# Nanobody mutations against a Methylovulum DUF6156 protein

A tryptophan lies among the strand residues of this site, with an arginine, histidines and glutamates for company. The target is a DUF6156 family protein from Methylovulum, possibly a single domain of it.

Target sequence: MNDKPLMNDTTARYFLSYSSVKLPLKLVNEITEADLNYRNFYYRGYYDAAGQLLHCQKIVYNEEASEHHYRYDENGMLVWAQISEDDEVREIDL

Starting nanobody: DVQLQASGGGSVQAGGSLRLSCVASQNISDFVSMGWYRQVPGSQRERVALIFDDAAIYAGSVEGRFTISRDNAKNSIYLQMNNLKPEDSAVYYCRAINRGIYWGQGTQVTVSS

The predicted pose of the binder on its target:
């Protein structure tokens, strides 16, 4: 079997909001994992080694309300996004 | 028209291991992401692990103990679950996303103390 677990040293980061009207979302107002004990609404983001947002979730009352997946070209420009919300999936080619 | 078949559940004592398998009815390279969720009766489903492109992403509660992997030749993803705890007892579901969201039938994991 040549398929190994994929390795990406991606640590979850937590945020209260986002500030952009374009994709990818710009997550802002970062909080610590300890602060989650007092929050029912937050964003959980995962960044690649280059610091680009790879994946994020909006969490509402411990439920995933939406999730985003992003792909970038070699120059760091967003070229693809997928948004899942309420069992609906949208793909955006850029 | 996508079918996912999850298997490999069972009963095990705490500290034991299990390996879950999920076989897709079409080529798994066609999916944007595939992953594992689990659910305890009366609770919401929670994500356990996800593969998206070259990234494997884990819930904090299973990090270091569980490993997600895929085998494109067998059209399958796996969840290797080591050092199992009673808290890991749940029905485990695989999920795949392409232009839609698809769920497999669950497989029960029961970890006794």

Every structure, gain and loss described here is a computational estimate, with nothing measured. Numbering is sequential along each chain, not an antibody scheme. Mutations are always in the binder, and each variant is compared with the parent sequence, the best design so far.

Initially, binder CDR1 and CDR2 pack on target Trp80, while binder Arg47 and Arg95 form salt bridges with target Glu67.

## Gly100Asp

Gly100 in CDR3 only grazes target Val89. With aspartate, the modelled interaction gets much weaker, and no reliable pose emerges. The loop may need glycine's flexibility, or may not tolerate a charge beside valine.

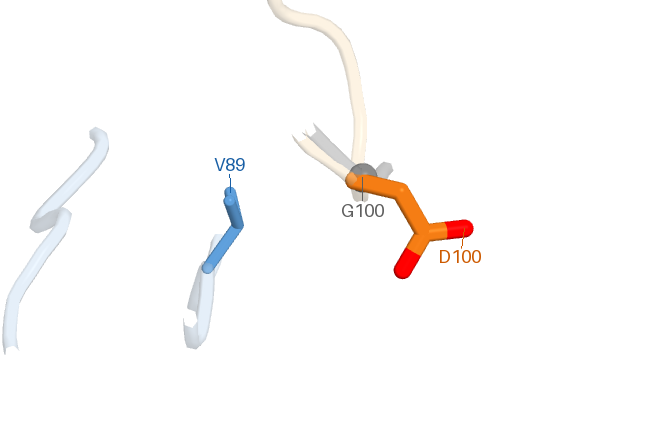
Gly100Asp overlaid on the parent pose near target Val89, with the old side chain gray, the new one orange and target residues blue. Here and below, any dashes link polar atoms that lie close in one sampled model; the text follows the consensus of the predictions, so the two can differ.

## Asp54Glu + Ile57Trp

In CDR2, Asp54 brushes target Leu6 and Met7, and Ile57 packs against target Tyr46 and His55. The calculation strongly disfavors the pair and leaves the pose uncertain. Tryptophan may be too bulky here, though glutamate could also contribute.

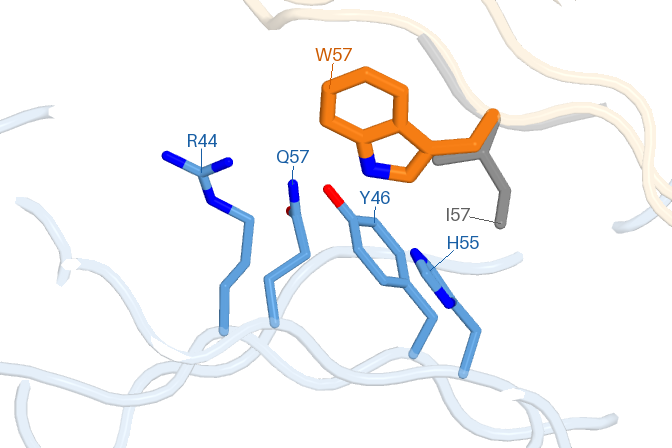
Ile57Trp overlaid on the parent pose, with target Arg44, Tyr46, His55 and Gln57.

## Ile57Val + Ile97Gln

Ile57 rests on target Tyr46 and His55, and CDR3 Ile97 on target Val89. Computed binding drops sharply, with no dependable pose. Shortening one isoleucine and making the other polar probably sacrifices hydrophobic packing.

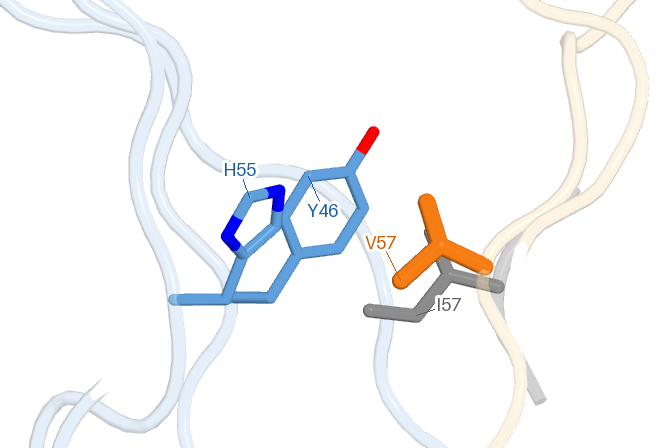
Ile57Val overlaid on the parent pose, with target Tyr46 and His55.

## Asp53Leu + Ala56Ile

CDR2 Asp53 forms a salt bridge with target Arg71, and Ala56 packs on target Leu6. The modelled interface deteriorates badly, and the binder cannot be placed reliably. Leucine cannot pair with arginine's charge, and isoleucine may crowd the target's N-terminal loop.

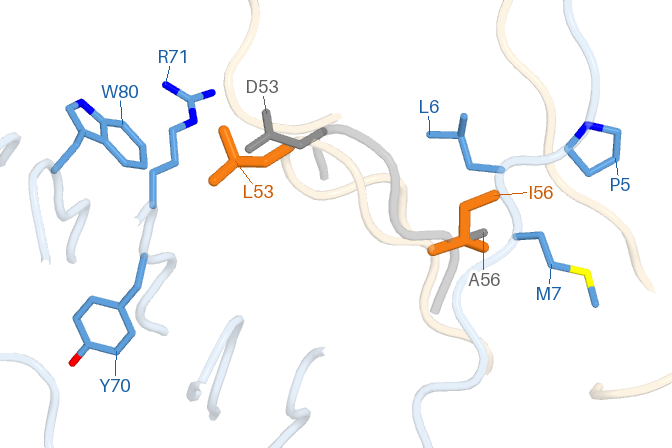
Asp53Leu + Ala56Ile overlaid on the parent pose, with target Leu6, Met7 and Arg71.

## Phe52Leu + Ala55Tyr

CDR2 Phe52 spans target His69, Tyr70, Arg71 and Trp80, while Ala55 skims target Leu6. Computed binding goes down. Leu52 retains only target His69, and Tyr55 packs on target Met7 and Leu54. That new packing apparently cannot make up for losing the broad ring.

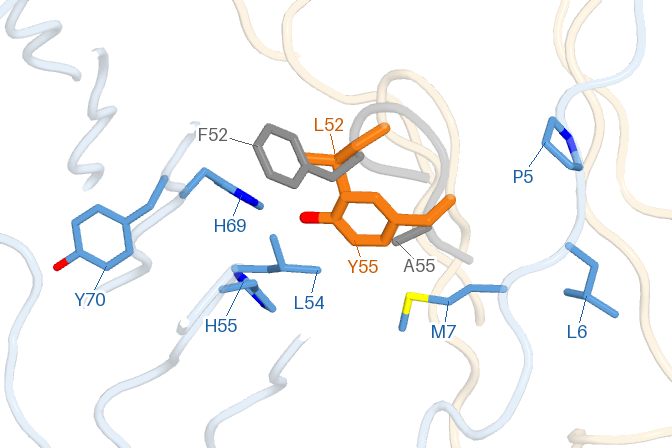
Phe52Leu + Ala55Tyr, with target Met7, Leu54, His69 and Tyr70.

## Phe31Leu

Phe31 in CDR1 has no persistent target contact. Leucine is favored by the calculation and enters the parent sequence. It makes no steady contact either, so the contacts leave this gain unexplained.

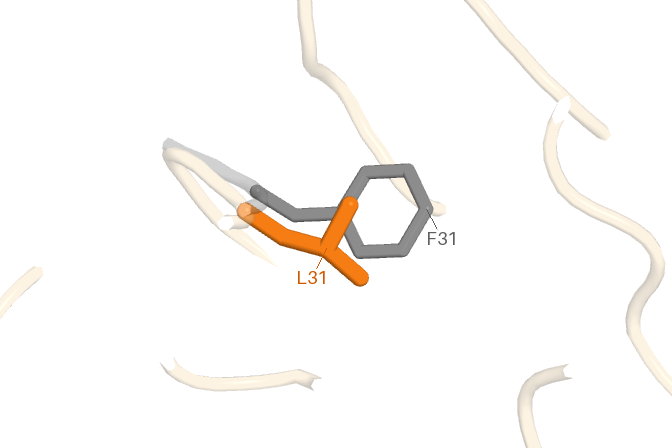
Phe31Leu, with no target residue near enough to draw.

## Asp54Asn + Arg99Lys

Asp54 now shares a backbone hydrogen bond with target Met7, and CDR3 Arg99 grazes target Val89. The modelled interaction gets stronger, and both mutations are kept. Their contacts are unchanged. Removing a negative charge beside the target's N-terminal loop might help, but neither mutation is tested alone.

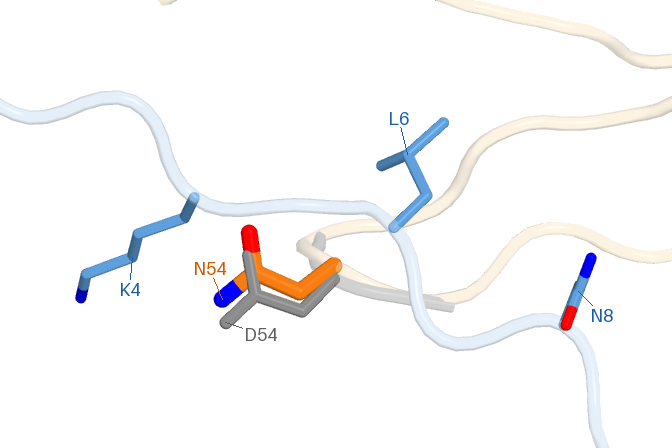
Asp54Asn, with target Lys4, Leu6 and Asn8.

## Asn54Gly + Lys99Met

Asn54 holds the backbone bond to target Met7, while Lys99 lies at the edge of target Val89. Computed binding falls steeply, leaving no trustworthy pose. Glycine may loosen CDR2, and losing lysine's charge may also matter.

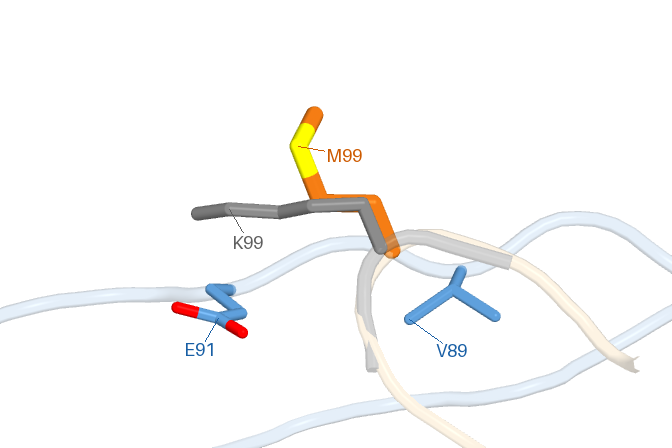
Lys99Met overlaid on the parent pose, with target Val89 and Glu91.

## Ser29Leu + Ala56Thr

CDR1 Ser29 has no lasting contact. Ala56 packs on target Leu6 and Asn8 and shares a backbone hydrogen bond with target Met7. The modelled interface improves, and this variant becomes the parent sequence.

Leu29 packs on target Asn2 and Asp3. Thr56 stays on target Leu6, hydrogen bonds to the backbone of target Met7 and adds backbone bonds with target Thr10. Binder Leu31 and Met34 now engage target Met1, although binder Phe52 loses its packing on target Arg71. A firmer grip on the target's N-terminus is the likely benefit.

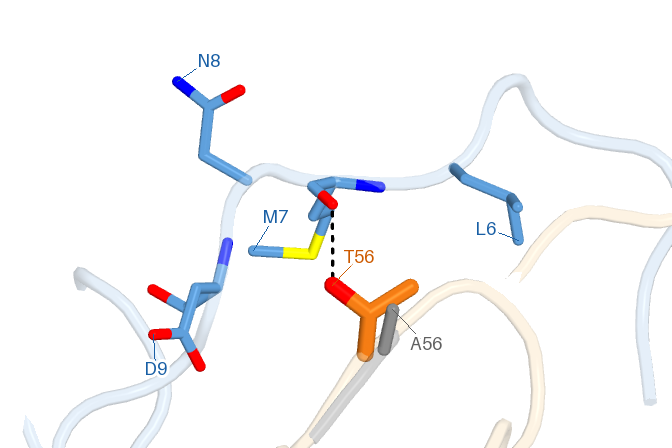
Ala56Thr, with target Leu6, Met7, Asn8 and Asp9.

## Ile51Leu + Asp53Gln

CDR2 Ile51 packs on target Met1 and Leu6. Asp53 packs on and hydrogen bonds to target Met1, besides pairing with target Arg71. The modelled interaction gets far weaker, without a reliable pose. Neutral glutamine cannot keep the salt bridge, and leucine's different branching may fit poorly.

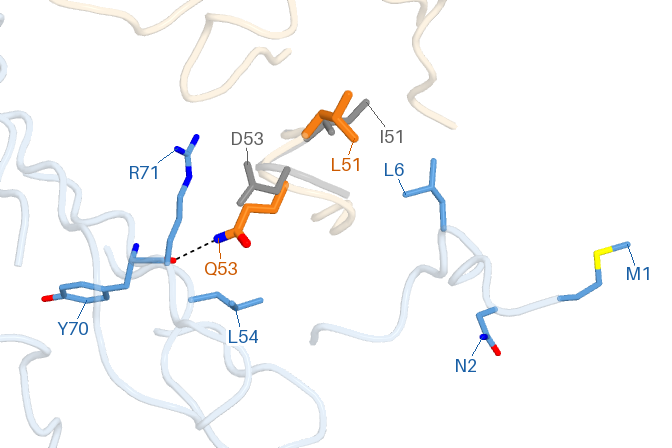
Ile51Leu + Asp53Gln, with target Met1, Leu6 and Arg71.

## Val32Asp + Ala55Ile

CDR1 Val32 packs on target Trp80 and Gln82, while Ala55 lightly touches target Met7, Thr10 and Leu54. Computed binding goes up, and both mutations carry forward.

Asp32 preserves the packing, adding a salt bridge to target Arg71 and a hydrogen bond to target Gln82. Ile55 packs on target Leu54, and binder Phe52 regains target Arg71. Together these plausibly outweigh the repulsion between Asp32 and target Glu91 and the lost hydrogen bond from binder Tyr37 to target Glu64.

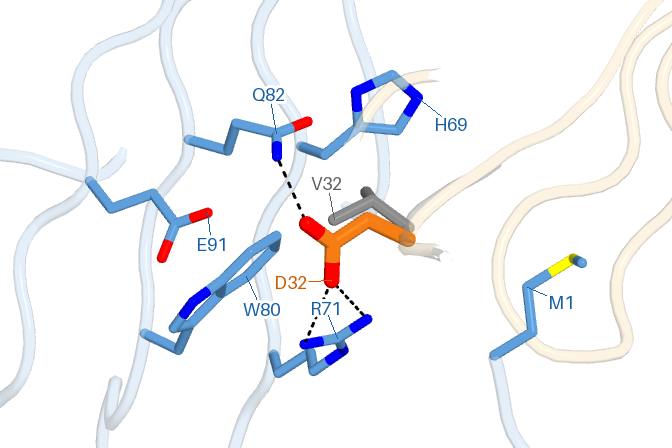
Val32Asp, with target Arg71, Trp80, Gln82 and Glu91.

## Ile28Val + Asp53Glu

CDR1 Ile28 packs on target Met1, and Asp53 lies against target Arg71 in a salt bridge. This conservative pair is heavily disfavored by the calculation. Glu53 keeps the bridge, but Val28 loses target Met1, and binder contacts with target Asn2, Leu54 and Gln82 disappear. Side-chain length seems to matter at one or both positions.

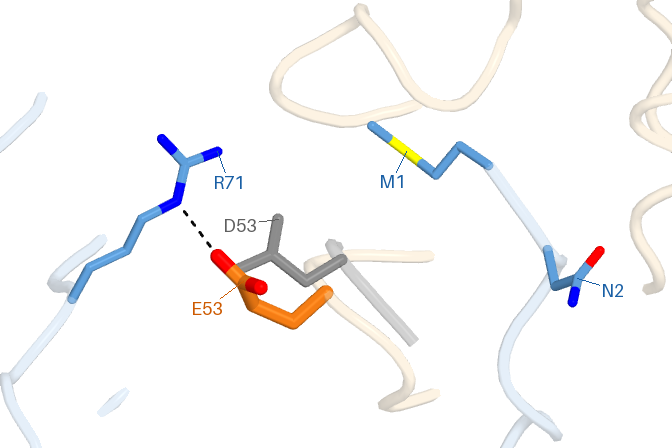
Asp53Glu, with target Met1, Asn2 and Arg71.

## Phe52Val + Ile101Val

Phe52 covers target His69, Tyr70, Arg71 and Trp80, and CDR3 Ile101 packs on target Asp87 and Val89. The modelled interface deteriorates severely, and no convincing pose remains. Both valines are smaller, so lost packing is the probable cause.

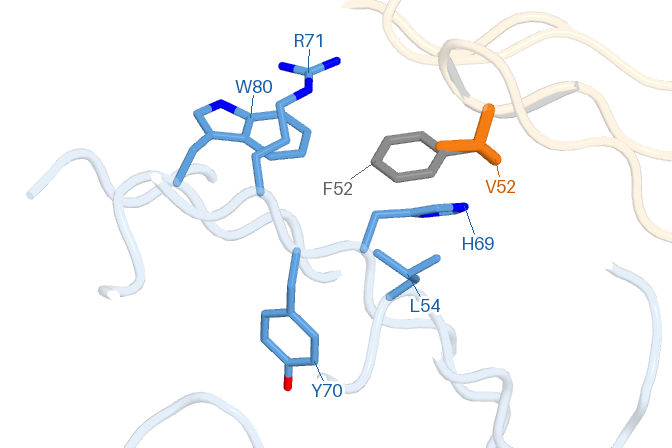
Phe52Val overlaid on the parent pose, with target His69, Tyr70, Arg71 and Trp80.

## Leu50Gly + Asp53Trp

CDR2 Leu50 now only skirts target His55 and His69, while Asp53 pairs with target Arg71. Computed binding plunges, and the placement is uncertain. Tryptophan replaces a compact charge with bulk, and glycine may destabilize the base of CDR2.

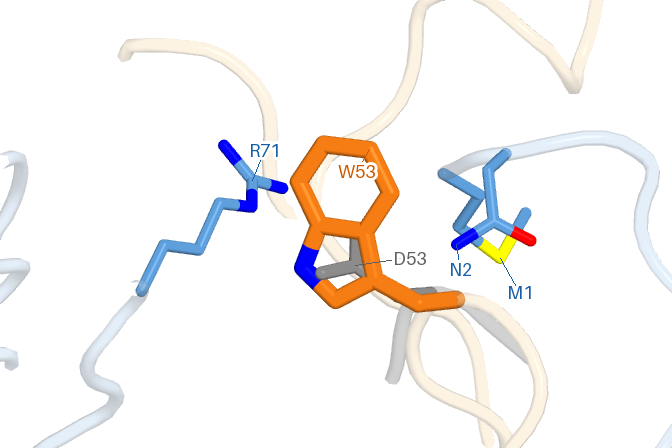
Asp53Trp overlaid on the parent pose, with target Met1, Asn2 and Arg71.

## Asn54Asp + Ile55Val

Asn54 packs on target Asn2 and Lys4 and hydrogen bonds to the backbone of target Pro5 and Met7. Ile55 packs on target Leu54. The modelled interaction gets much weaker.

Asp54 gains a salt bridge to target Lys4 but loses the bond to target Pro5, and Val55 hardly reaches target Leu54. Binder CDR1 also loses contacts with target Met1 and Asp3. The new bridge seems a poor exchange for these.

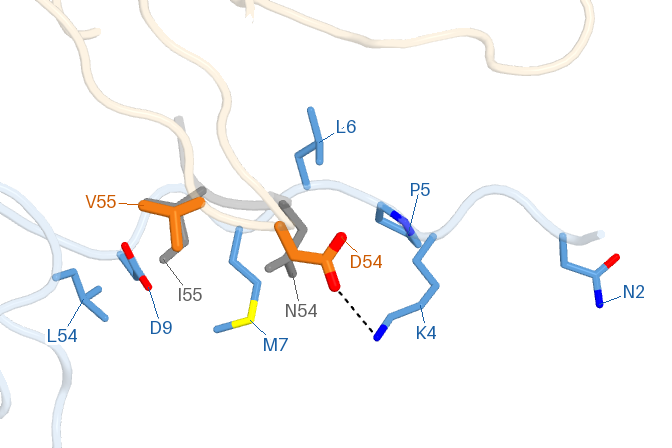
Asn54Asp + Ile55Val, with target Lys4, Pro5, Met7 and Leu54.

## Leu31Pro + Lys99Arg

Leu31 shares a backbone hydrogen bond with target Met1, and Lys99 grazes target Val89 and Glu91. The calculation strongly disfavors this variant. Arg99 stays peripheral, while Pro31 loses the bond and binder Ile28 and Leu29 release the target's N-terminus. Proline, rigid and lacking a backbone NH, is the likelier cause.

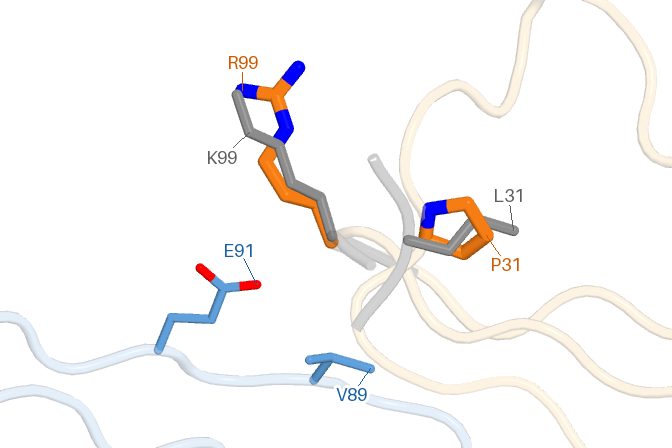
Leu31Pro + Lys99Arg, with target Val89 and Glu91.

## Asn54Arg + Thr56His

Asn54 and Thr56 hold target Asn2 and the stretch from target Lys4 to Met7 through packing and hydrogen bonds. Computed binding goes down steeply. Arg54 merely brushes target Leu6, His56 skims target Leu6 and Thr10, and binder CDR1 again loses N-terminal contacts. The larger side chains probably prevent the close approach that backbone bonding needs.

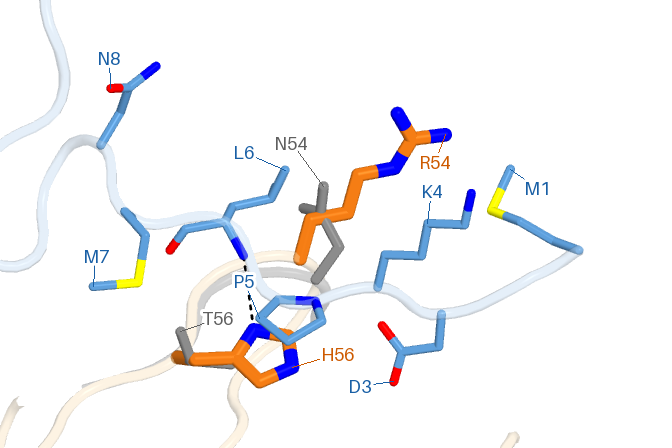
Asn54Arg + Thr56His, with target Lys4, Pro5, Leu6 and Met7.

## The overall best design

The best design carries Ser29Leu + Phe31Leu + Val32Asp + Asp54Asn + Ala55Ile + Ala56Thr + Arg99Lys. Its computed binding is far stronger than that of the start, and its interface is predicted with confidence.

Final nanobody: DVQLQASGGGSVQAGGSLRLSCVASQNILDLDSMGWYRQVPGSQRERVALIFDNITIYAGSVEGRFTISRDNAKNSIYLQMNNLKPEDSAVYYCRAINKGIYWGQGTQVTVSS

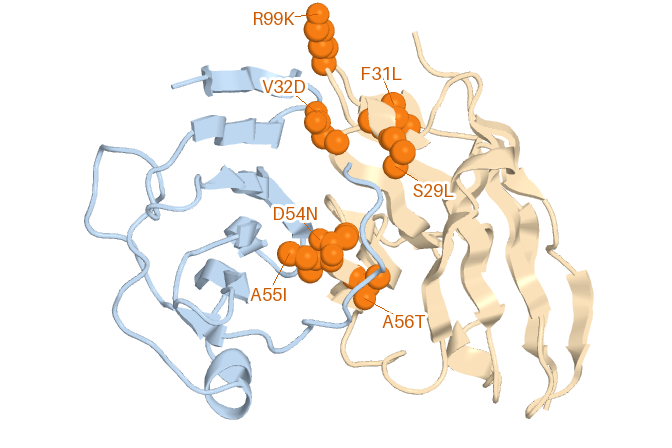
The whole final complex, with the target pale blue, the binder pale orange and side chains that differ from the start as orange spheres.

## What this target wants

The predictions favor an aromatic ring at binder position 52, against target His69, Tyr70, Arg71 and Trp80, with aspartates at binder 32 and 53 pairing with target Arg71. Binder Arg47 and Arg95 complement target Glu67, though neither is varied.

Along the target's N-terminal loop, they favor aliphatic residues at binder 28, 29, 31 and 51, and compact hydrogen bonders at 54 and 56. Isoleucine suits binder 55 against target Leu54, binder 57 against target Tyr46 and His55, and binder 97 and 101 against target Val89.

The calculations argue against shrinking these packing residues, replacing binder Asp53, putting bulk at binder 54 and 56, and introducing proline at 31 or aspartate at 100. Most of these preferences come from paired mutations, so each position's share remains an inference.